# Substitutions in an antibody Fv against a CheW-like domain

## The starting design

The starting design was an antibody Fv modeled with both variable domains, VH and VL, against a bacterial CheW-like domain-containing protein. All structures and binding effects here were computed, and none was tested experimentally.

Starting design: VH: EVQLVESGGGLVKPGGSLKLSCTASGFTFSDYHMSWVRQTPEKRLEWVAFIRYTGDKTYYPDTVKGRFTISRDNAENTLYLQMSSLKSEDTAIYYCARERNLSFDYWGLGTTLTVSS VL: DIQMTQSPSSLSASLGGRVTITCKASQDIFQILAWYQHKPGKGPRLLIHYSARLAPGIPSRFSGSGSGRDYSFSISNLEPEDVATYYCLQSFDGSSFGAGTKLELK

Target: MSTRSVDLLVVDDGVALRGYDCRDVVRVEEVAGEPGGYLVRLGRLGSSREVACREVIGSVALAASEIRPVPEALRERIPGEKPWAVGLTVRGMYLLY

Backbone model:
């Protein structure tokens, strides 16, 4: 197994815990509202997009051994962007994007 | 203040029908998947219906498939469970449950269905 | 259909003590497992989700762990308000509850 870890910014968008590669994170902005929340701007090499979330959980490092393919049973349960994998750690399961 | 309030329970004879309602407040209802979960007299918890936040997909366990229909009205912040061909084993307290992070994070207090001759 | 085998069915323990409850799934559930407290006349209360993550507002004396098929839940420093029935829930494929564990204090 590779010893390379993947560093994720993990957010809670009210539906799931979603992890984004920290190298893709351009900025995190707190937004006012009721309830308030955050916008995470993501970009790499000429593209960008934003995701909204309720809470920024923090950074998580995953080893390659903690990453597994998305199980078929979950595909219809995850609204919005489809994850490419799941991370399974002692602290829980994360969707990877 | 998330609130889920179930109503519509009662006494029904076997083979009868009943429609439960659940009114939601304190959150954006249309952002959340919803389920009905029941507690039997034996204190077992059983999931009985699921509906996606948009209302376009529903799922049921085999025990109720074909007899129960979950639906939602996102404009009225209301979840429904239409039950037909009721059996005595459907006797239970029925809870409305909100799904967040792949679990049920808020439940109502329940409404009681009794199916008896 | 995923079966959840919860044990024990009942527990009796002293104030300030520690208890552990287990659930075993009939297949891998990818840590999509929650623990609930249920008291009569109330709806169930979420304590832990994703196997090990505390729900908001839940004290750290509640904890969970596990992966694959095997999951554990513990309460430390038991208090009188912990008298309840506890359930595990898998939500990986459909939803299935364990049979419950009734906790009493000596």
């Amino acid at each position: 197994m590779s010893t390379r870890s993947v560093d994720l910014l993990v957010v809670d968008d009210g539906v799931a815990l979603r992890g984004y590669d920290c190298r893709d994170v351009v900025r995190v902005e707190e937004v006012a509202g009721e309830p308030g929340g955050y916008l995470v701007r993501l970009g790499r090499l000429g593209s960008s997009r934003e995701v909204a979330c309720r809470e920024v959980i923090g950074s998580v490092a995953l080893a390659a051994s903690e990453i597994r393919p998305v199980p078929e049973a979950l595909r219809e349960r995850i609204p919005g962007e489809k994850p490419w994998a799941v991370g399974l750690t002692v602290r829980g399961m994360y969707l990877l994007y | 203040e998330v609130q889920l309030v179930e109503s519509g329970g009662g006494l029904v004879k076997p083979g009868g029908s009943l429609k439960l309602s659940c009114t939601a407040s304190g959150f954006t209802f249309s952002d959340y998947h919803m389920s009905w979960v029941r507690q039997t007299p034996e204190k077992r918890l059983e999931w009985v219906a699921f509906i996606r936040y948009t209302g376009d997909k529903t799922y049921y366990p085999d025990t109720v498939k074909g007899r129960f229909t979950i639906s939602r009205d996102n404009a009225e912040n209301t979840l429904y469970l239409q039950m037909s061909s009721l059996k005595s084993e459907d006797t239970a307290i029925y809870y409305c449950a909100r799904e967040r992070n792949l679990s049920f994070d808020y439940w109502g207090l329940g409404t009681t269905l009794t199916v008896s001759s | 259909d995923i079966q959840m085998t919860q044990s024990p069915s009942s527990l009796s323990a002293s104030l300030g003590g520690r208890v552990t409850i287990t659930c075993k799934a009939s297949q891998d559930i990818f840590q999509i497992l929650a623990w609930y407290q249920h008291k009569p006349g109330k709806g169930p209360r979420l304590l832990i989700h994703y196997s090990a993550r505390l729900a908001p507002g839940i004290p750290s004396r509640f904890s969970g762990s596990g992966s694959g098929r095997d999951y554990s839940f513990s309460i430390s420093n038991l208090e009188p308000e912990d008298v309840a029935t506890y359930y595990c829930l898998q939500s990986f494929d459909g939803s299935s509850f364990g049979a419950g564990t009734k906790l009493e204090l000596k």

Numbering is sequential along each chain, not by an antibody scheme. Binder residues carry a VH or VL label, and all others belong to the target.

The target's helical R77 lay against VH F50 and VH L102 and formed a salt bridge with VH E99. CDR-H3 also reached the segment from D12 to L17. VL F30, VL I32 and VL F92 covered a nonpolar patch comprising P71, L74, L88 and M93.

## Trial 1: VH D31N and VL F92Y

VH D31N with VL F92Y ranked worse than the start. In CDR-H1, the aspartate and its replacement both only grazed the target. In CDR-L3, tyrosine kept phenylalanine's contacts with P71, A73 and L74. Its hydroxyl may have suited that nonpolar surface poorly, but the contacts did not explain the decline.

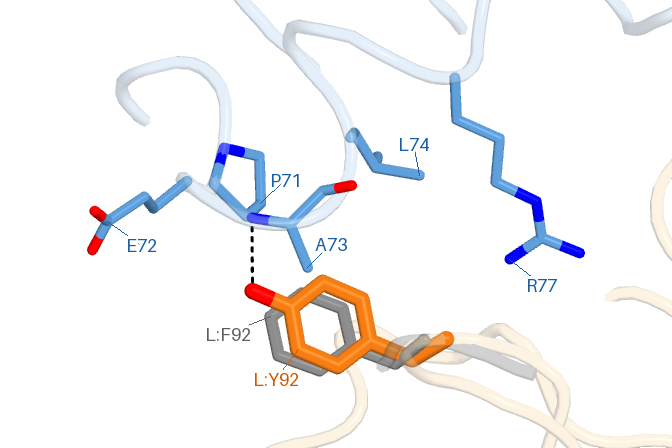
VL F92Y is shown with the old side chain in gray, the new in orange, and target residues including P71, A73 and L74 in blue. Each close-up shows one of several predicted models, with close polar atoms joined by dashes; the text goes by what most predictions agree on, which may be fewer bonds.

## Trial 2: VL F92W

VL F92W alone was computed to be strongly unfavorable. Phenylalanine had rested against P71, A73 and L74, whereas the tryptophan variant could not be placed reliably. The larger ring was probably too bulky for this site.

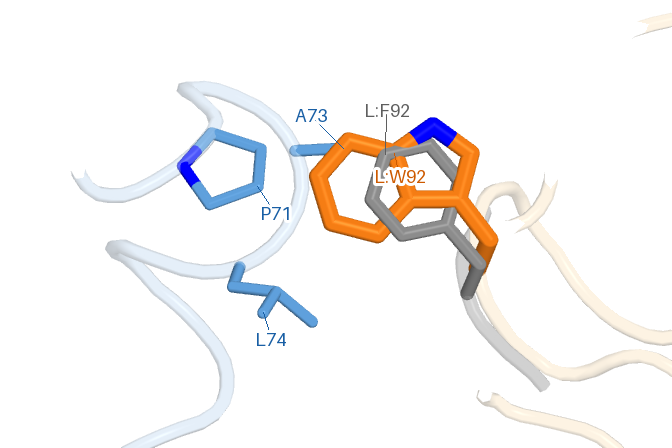
VL F92W is overlaid on the earlier pose beside target P71, A73 and L74.

## Trial 3: VH Y59N and VL R53D

Predicted affinity was far lower with VH Y59N and VL R53D. The CDR-H2 tyrosine had skimmed E76, and the CDR-L2 arginine had leaned on L17. The variant's placement was uncertain. Aspartate reversed the charge and shortened the side chain, a plausible cost, though neither substitution was isolated.

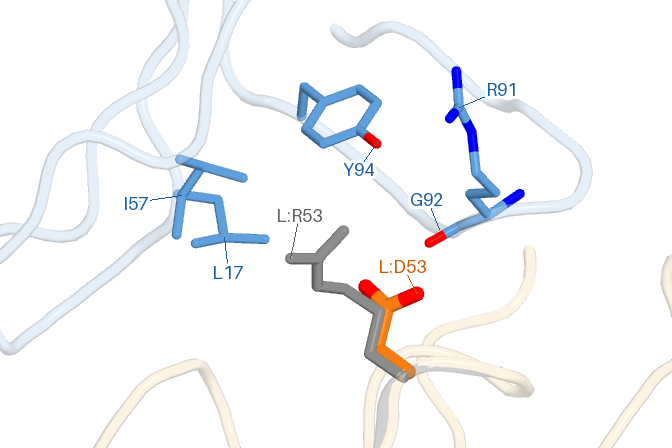
VL R53D is overlaid on the earlier pose near target L17, I57 and R91.

## Trial 4: VH N101D

VH N101D ranked far worse than the start. This CDR-H3 asparagine had hydrogen-bonded to D12 and the backbone of V15, A16 and L17, and no dependable pose emerged without it. Aspartate is similar in size, but its side chain cannot donate hydrogen bonds, and its charge probably repelled D12.

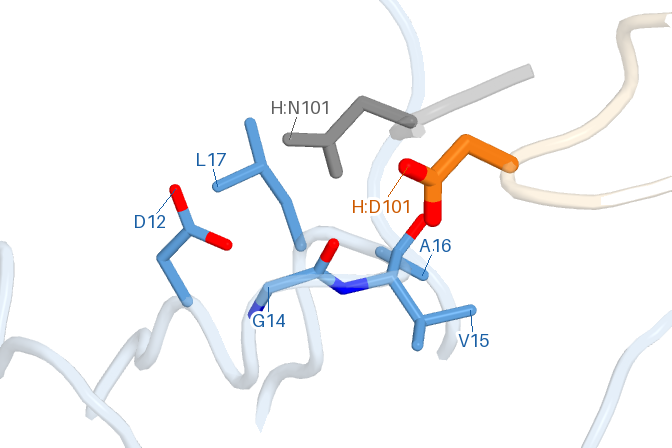
VH N101D appears with target D12, V15, A16 and L17.

## Trial 5: VH L102R

VH L102R was expected to hurt binding greatly. The CDR-H3 leucine had sat against R77, while the variant had no trustworthy placement. Arginine likely brought a second positive charge into a crowded, partly nonpolar space.

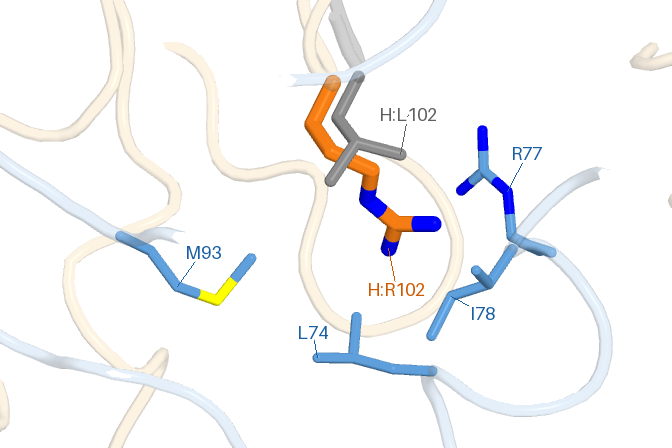
VH L102R appears with target L74, R77, I78 and M93.

## Trial 6: VH Y53I and VL Y50P

Together, VH Y53I and VL Y50P were computed to be highly unfavorable. The CDR-H2 tyrosine had covered P79, while the CDR-L2 tyrosine had touched L17 and M93 and hydrogen-bonded to the L17 backbone. The new pose was unresolved. Losing either ring, or distorting the loop with proline, could have been responsible.

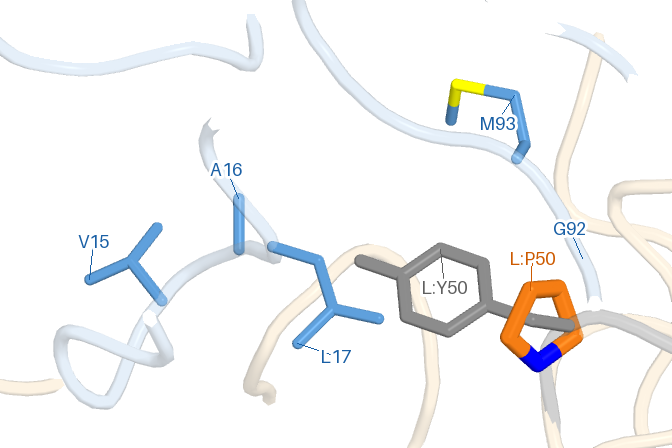
VL Y50P is overlaid on the earlier pose near target L17, G92 and M93.

## Trial 7: VH Y59W and VL R53A

The pairing of VH Y59W and VL R53A ranked far worse. Tryptophan made fuller contact with E76 than tyrosine had, but alanine gave up L17 and only brushed R91. VL Q31 also lost contact with L88. Both trials that removed VL R53 fared badly, suggesting that its long side chain mattered, although both also replaced VH Y59.

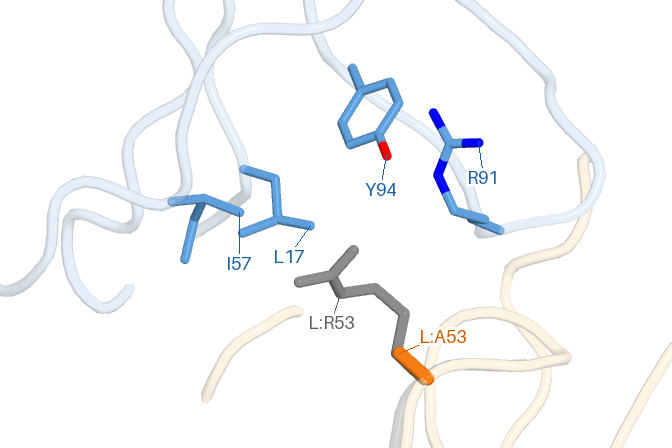
VL R53A is shown near target L17, I57 and R91.

## Trial 8: VH Y32H and VL D28P

With VH Y32H and VL D28P, predicted affinity was much lower. The CDR-H1 tyrosine had hydrogen-bonded to R54, and the CDR-L1 aspartate had formed a salt bridge with R68. No reliable arrangement was found for the variant. Proline cannot pair with a charge and restricts the backbone, but histidine may also have contributed.

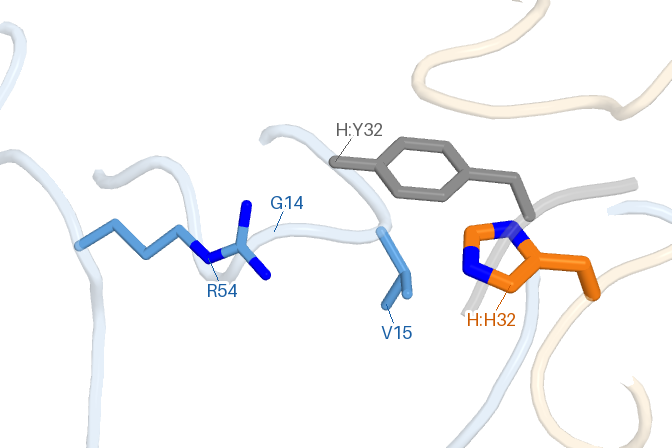
VH Y32H is shown with target G14, V15 and R54.

## Trial 9: VH N101S and VL Q31Y

VH N101S plus VL Q31Y was expected to hurt substantially. The asparagine had hydrogen-bonded along the D12 to L17 segment, while the CDR-L1 glutamine had touched L88 and bonded to the T89 backbone. The new contacts could not be established. Serine may have been too short, or tyrosine too large, and the start remained the running best.

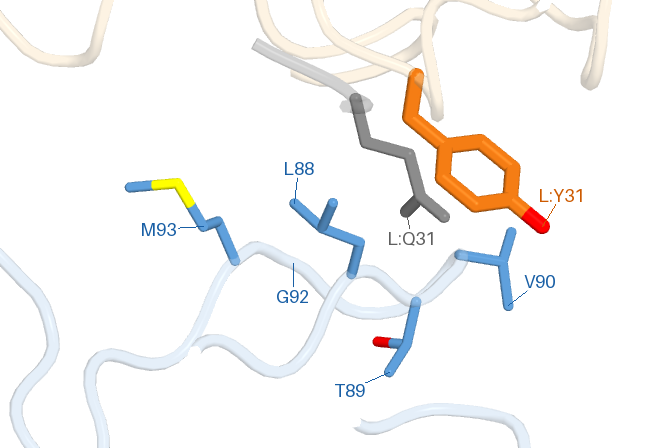
VL Q31Y appears beside target L88, T89 and G92.

## Trial 10: VH R100Y

VH R100Y ranked better and became the running best. In CDR-H3, arginine had formed a salt bridge with D12 but also sat near the positive R54. Tyrosine hydrogen-bonded to D12 and stayed against G14, while VL R53 gained contact with R91. Relief of repulsion plausibly outweighed the lost salt bridge: a charged residue feels all its neighbors, not just its partner.

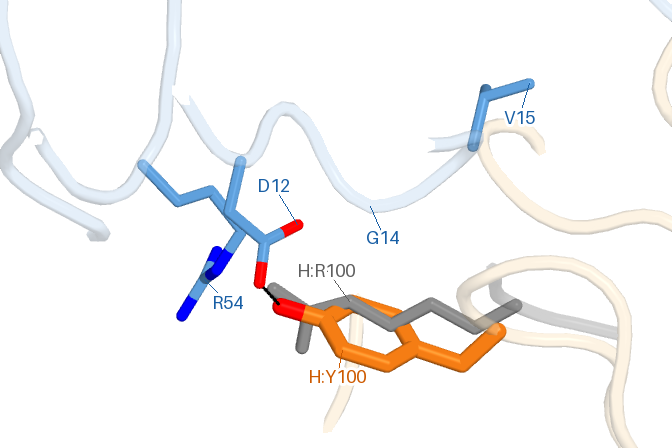
VH R100Y appears with target D12, G14, V15 and R54.

## Trial 11: VL F30H and VL I32T

Against the new running best, VL F30H with VL I32T was computed to be very unfavorable. In CDR-L1, phenylalanine had contacted R68, P71, V86 and L88, and isoleucine had met L74 and M93. The variant could not be positioned with confidence. Two more polar side chains probably covered this hydrophobic patch poorly.

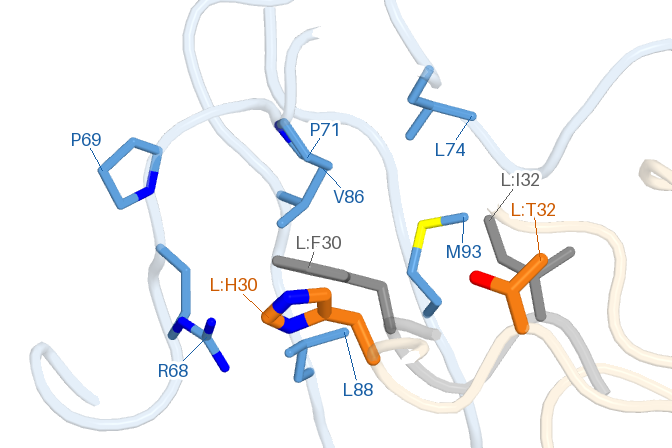
VL F30H and VL I32T are overlaid on the earlier pose near target P71, L74, L88 and M93.

## Trial 12: VH L102F and VL F92L

Predicted affinity was higher with VH L102F and VL F92L, and both were carried forward. In the running best, VH L102 had made only glancing contacts, whereas phenylalanine pressed against A16, L74 and R77. VL L92 kept P71 and L74 but released A73, and VL Q31 lost L88. Since both new side chains met L74, enlarging one while shrinking the other may have improved their joint fit.

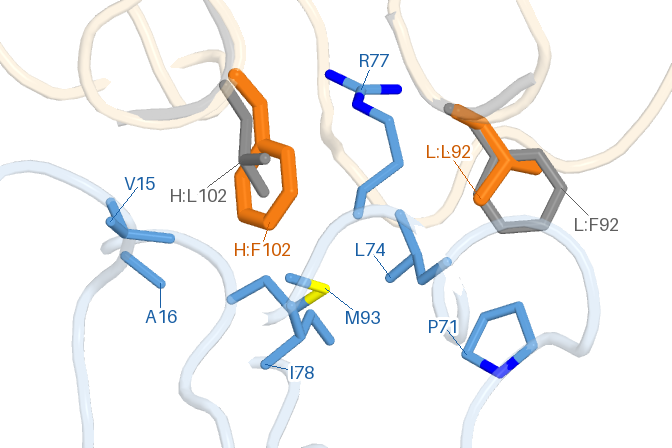
VH L102F and VL F92L are shown among target A16, P71, L74 and R77.

## Trial 13: VL Q31N and VL Y50I

VL Q31N and VL Y50I were together expected to help, and joined the running best. Asparagine kept the hydrogen bond to the T89 backbone, added one to the G92 backbone, and nestled against L88 and G92. Isoleucine touched G92, giving up tyrosine's contacts with L17 and M93.

Elsewhere, VH Y32 shifted from R54 to G14 and V15, and VH N101 lost its bond to D12. The smaller side chains may have let the Fv settle closer to the G92 loop, though their separate effects were unknown.

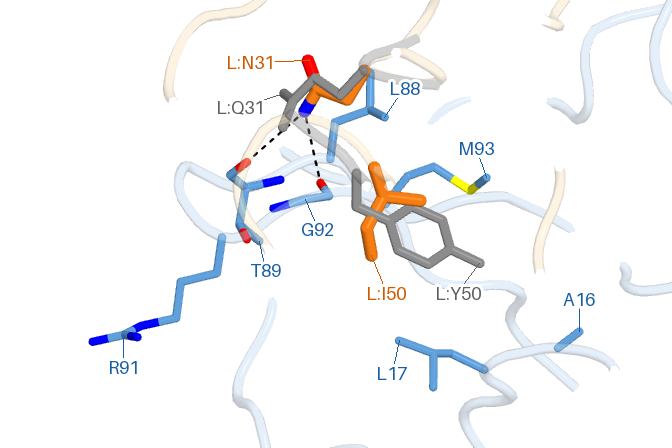
VL Q31N and VL Y50I appear with target L17, L88, T89, G92 and M93.

## Trial 14: VH Y32S

VH Y32S ranked about the same and was not kept. Tyrosine had lain against G14 and V15 and hydrogen-bonded to the G14 backbone, whereas serine scarcely reached V15. Those contacts apparently added little net benefit.

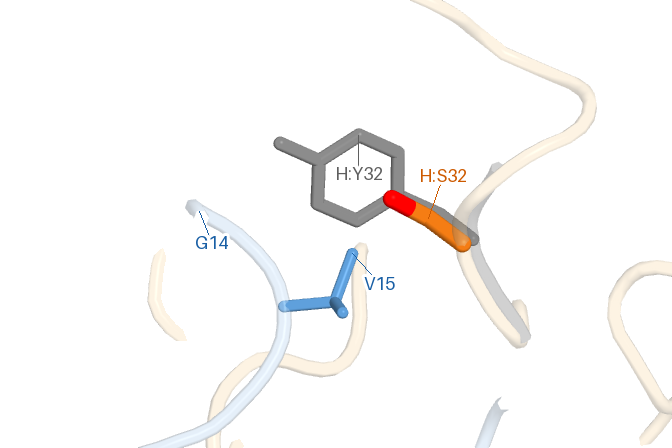
VH Y32S is shown beside target G14 and V15.

## Trial 15: VH R52N and VH N101H

VH R52N with VH N101H was computed to be unfavorable, leaving the running best unchanged. In CDR-H2, asparagine lost arginine's salt bridge and backbone hydrogen bond to E76. Histidine kept the main-chain bond to V15 and contact with A16 and L17, but not the hydrogen bond to L17.

Packing around R77 and P79 also thinned. These losses probably outweighed new contacts with R54 and L17 and the removal of a positive charge near K82.

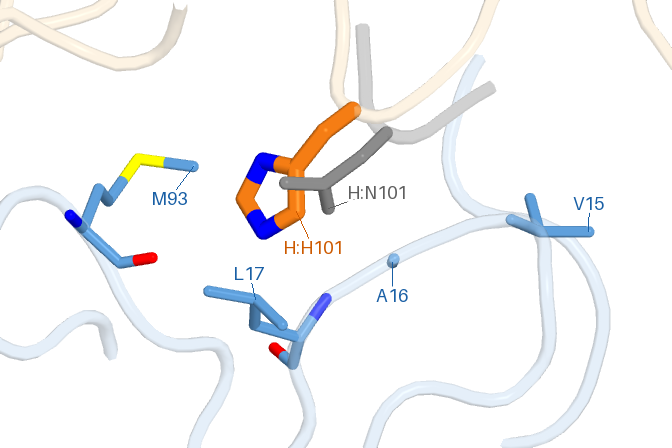
VH N101H appears with target V15, A16, L17 and M93.

## The final design

The best design carried VH R100Y, VH L102F, VL Q31N, VL Y50I and VL F92L. It ranked far better than the start, and its interface was predicted with confidence.

Final design: VH: EVQLVESGGGLVKPGGSLKLSCTASGFTFSDYHMSWVRQTPEKRLEWVAFIRYTGDKTYYPDTVKGRFTISRDNAENTLYLQMSSLKSEDTAIYYCAREYNFSFDYWGLGTTLTVSS VL: DIQMTQSPSSLSASLGGRVTITCKASQDIFNILAWYQHKPGKGPRLLIHISARLAPGIPSRFSGSGSGRDYSFSISNLEPEDVATYYCLQSLDGSSFGAGTKLELK

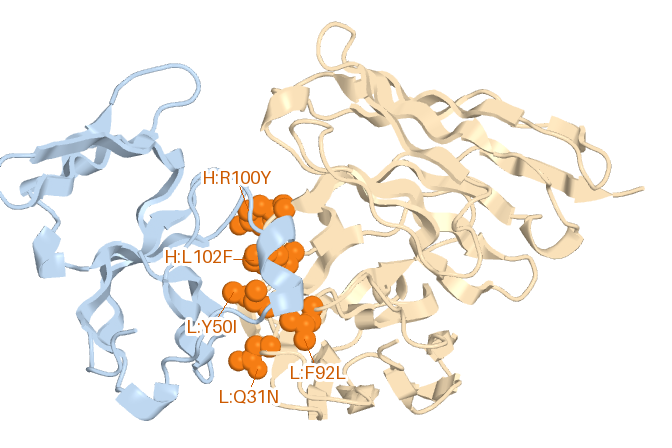
The final complex shows the target in pale blue, the binder in pale orange, and side chains that differ from the start as orange spheres.

## What this target wants from a binder

The predictions favored a binder that surrounded R77, with acidic VH E99 supplying the countercharge, CDR-L3 supplying hydrogen bonds, and rings at VH H33, VH F50 and VH F102 enclosing it. Salt bridges from VH R52 to E76 and VL D28 to R68 were retained.

Along D12 to L17, they favored neutral hydrogen-bonding side chains, VH Y100 and VH N101. Over the nonpolar patch, they favored hydrophobic VL F30, VL I32 and VL L92, the last in combination with VH F102. Near G92, the compact pair VL N31 and VL I50 was preferred, while VH Y32 appeared dispensable.

The clearest things to avoid were aspartate at VH 101, arginine at VH 102 and tryptophan at VL 92. Prolines in the contacting VL loops, polar replacements over the patch and removal of VL R53 also accompanied much lower predicted affinity, but were tried only in pairs of substitutions.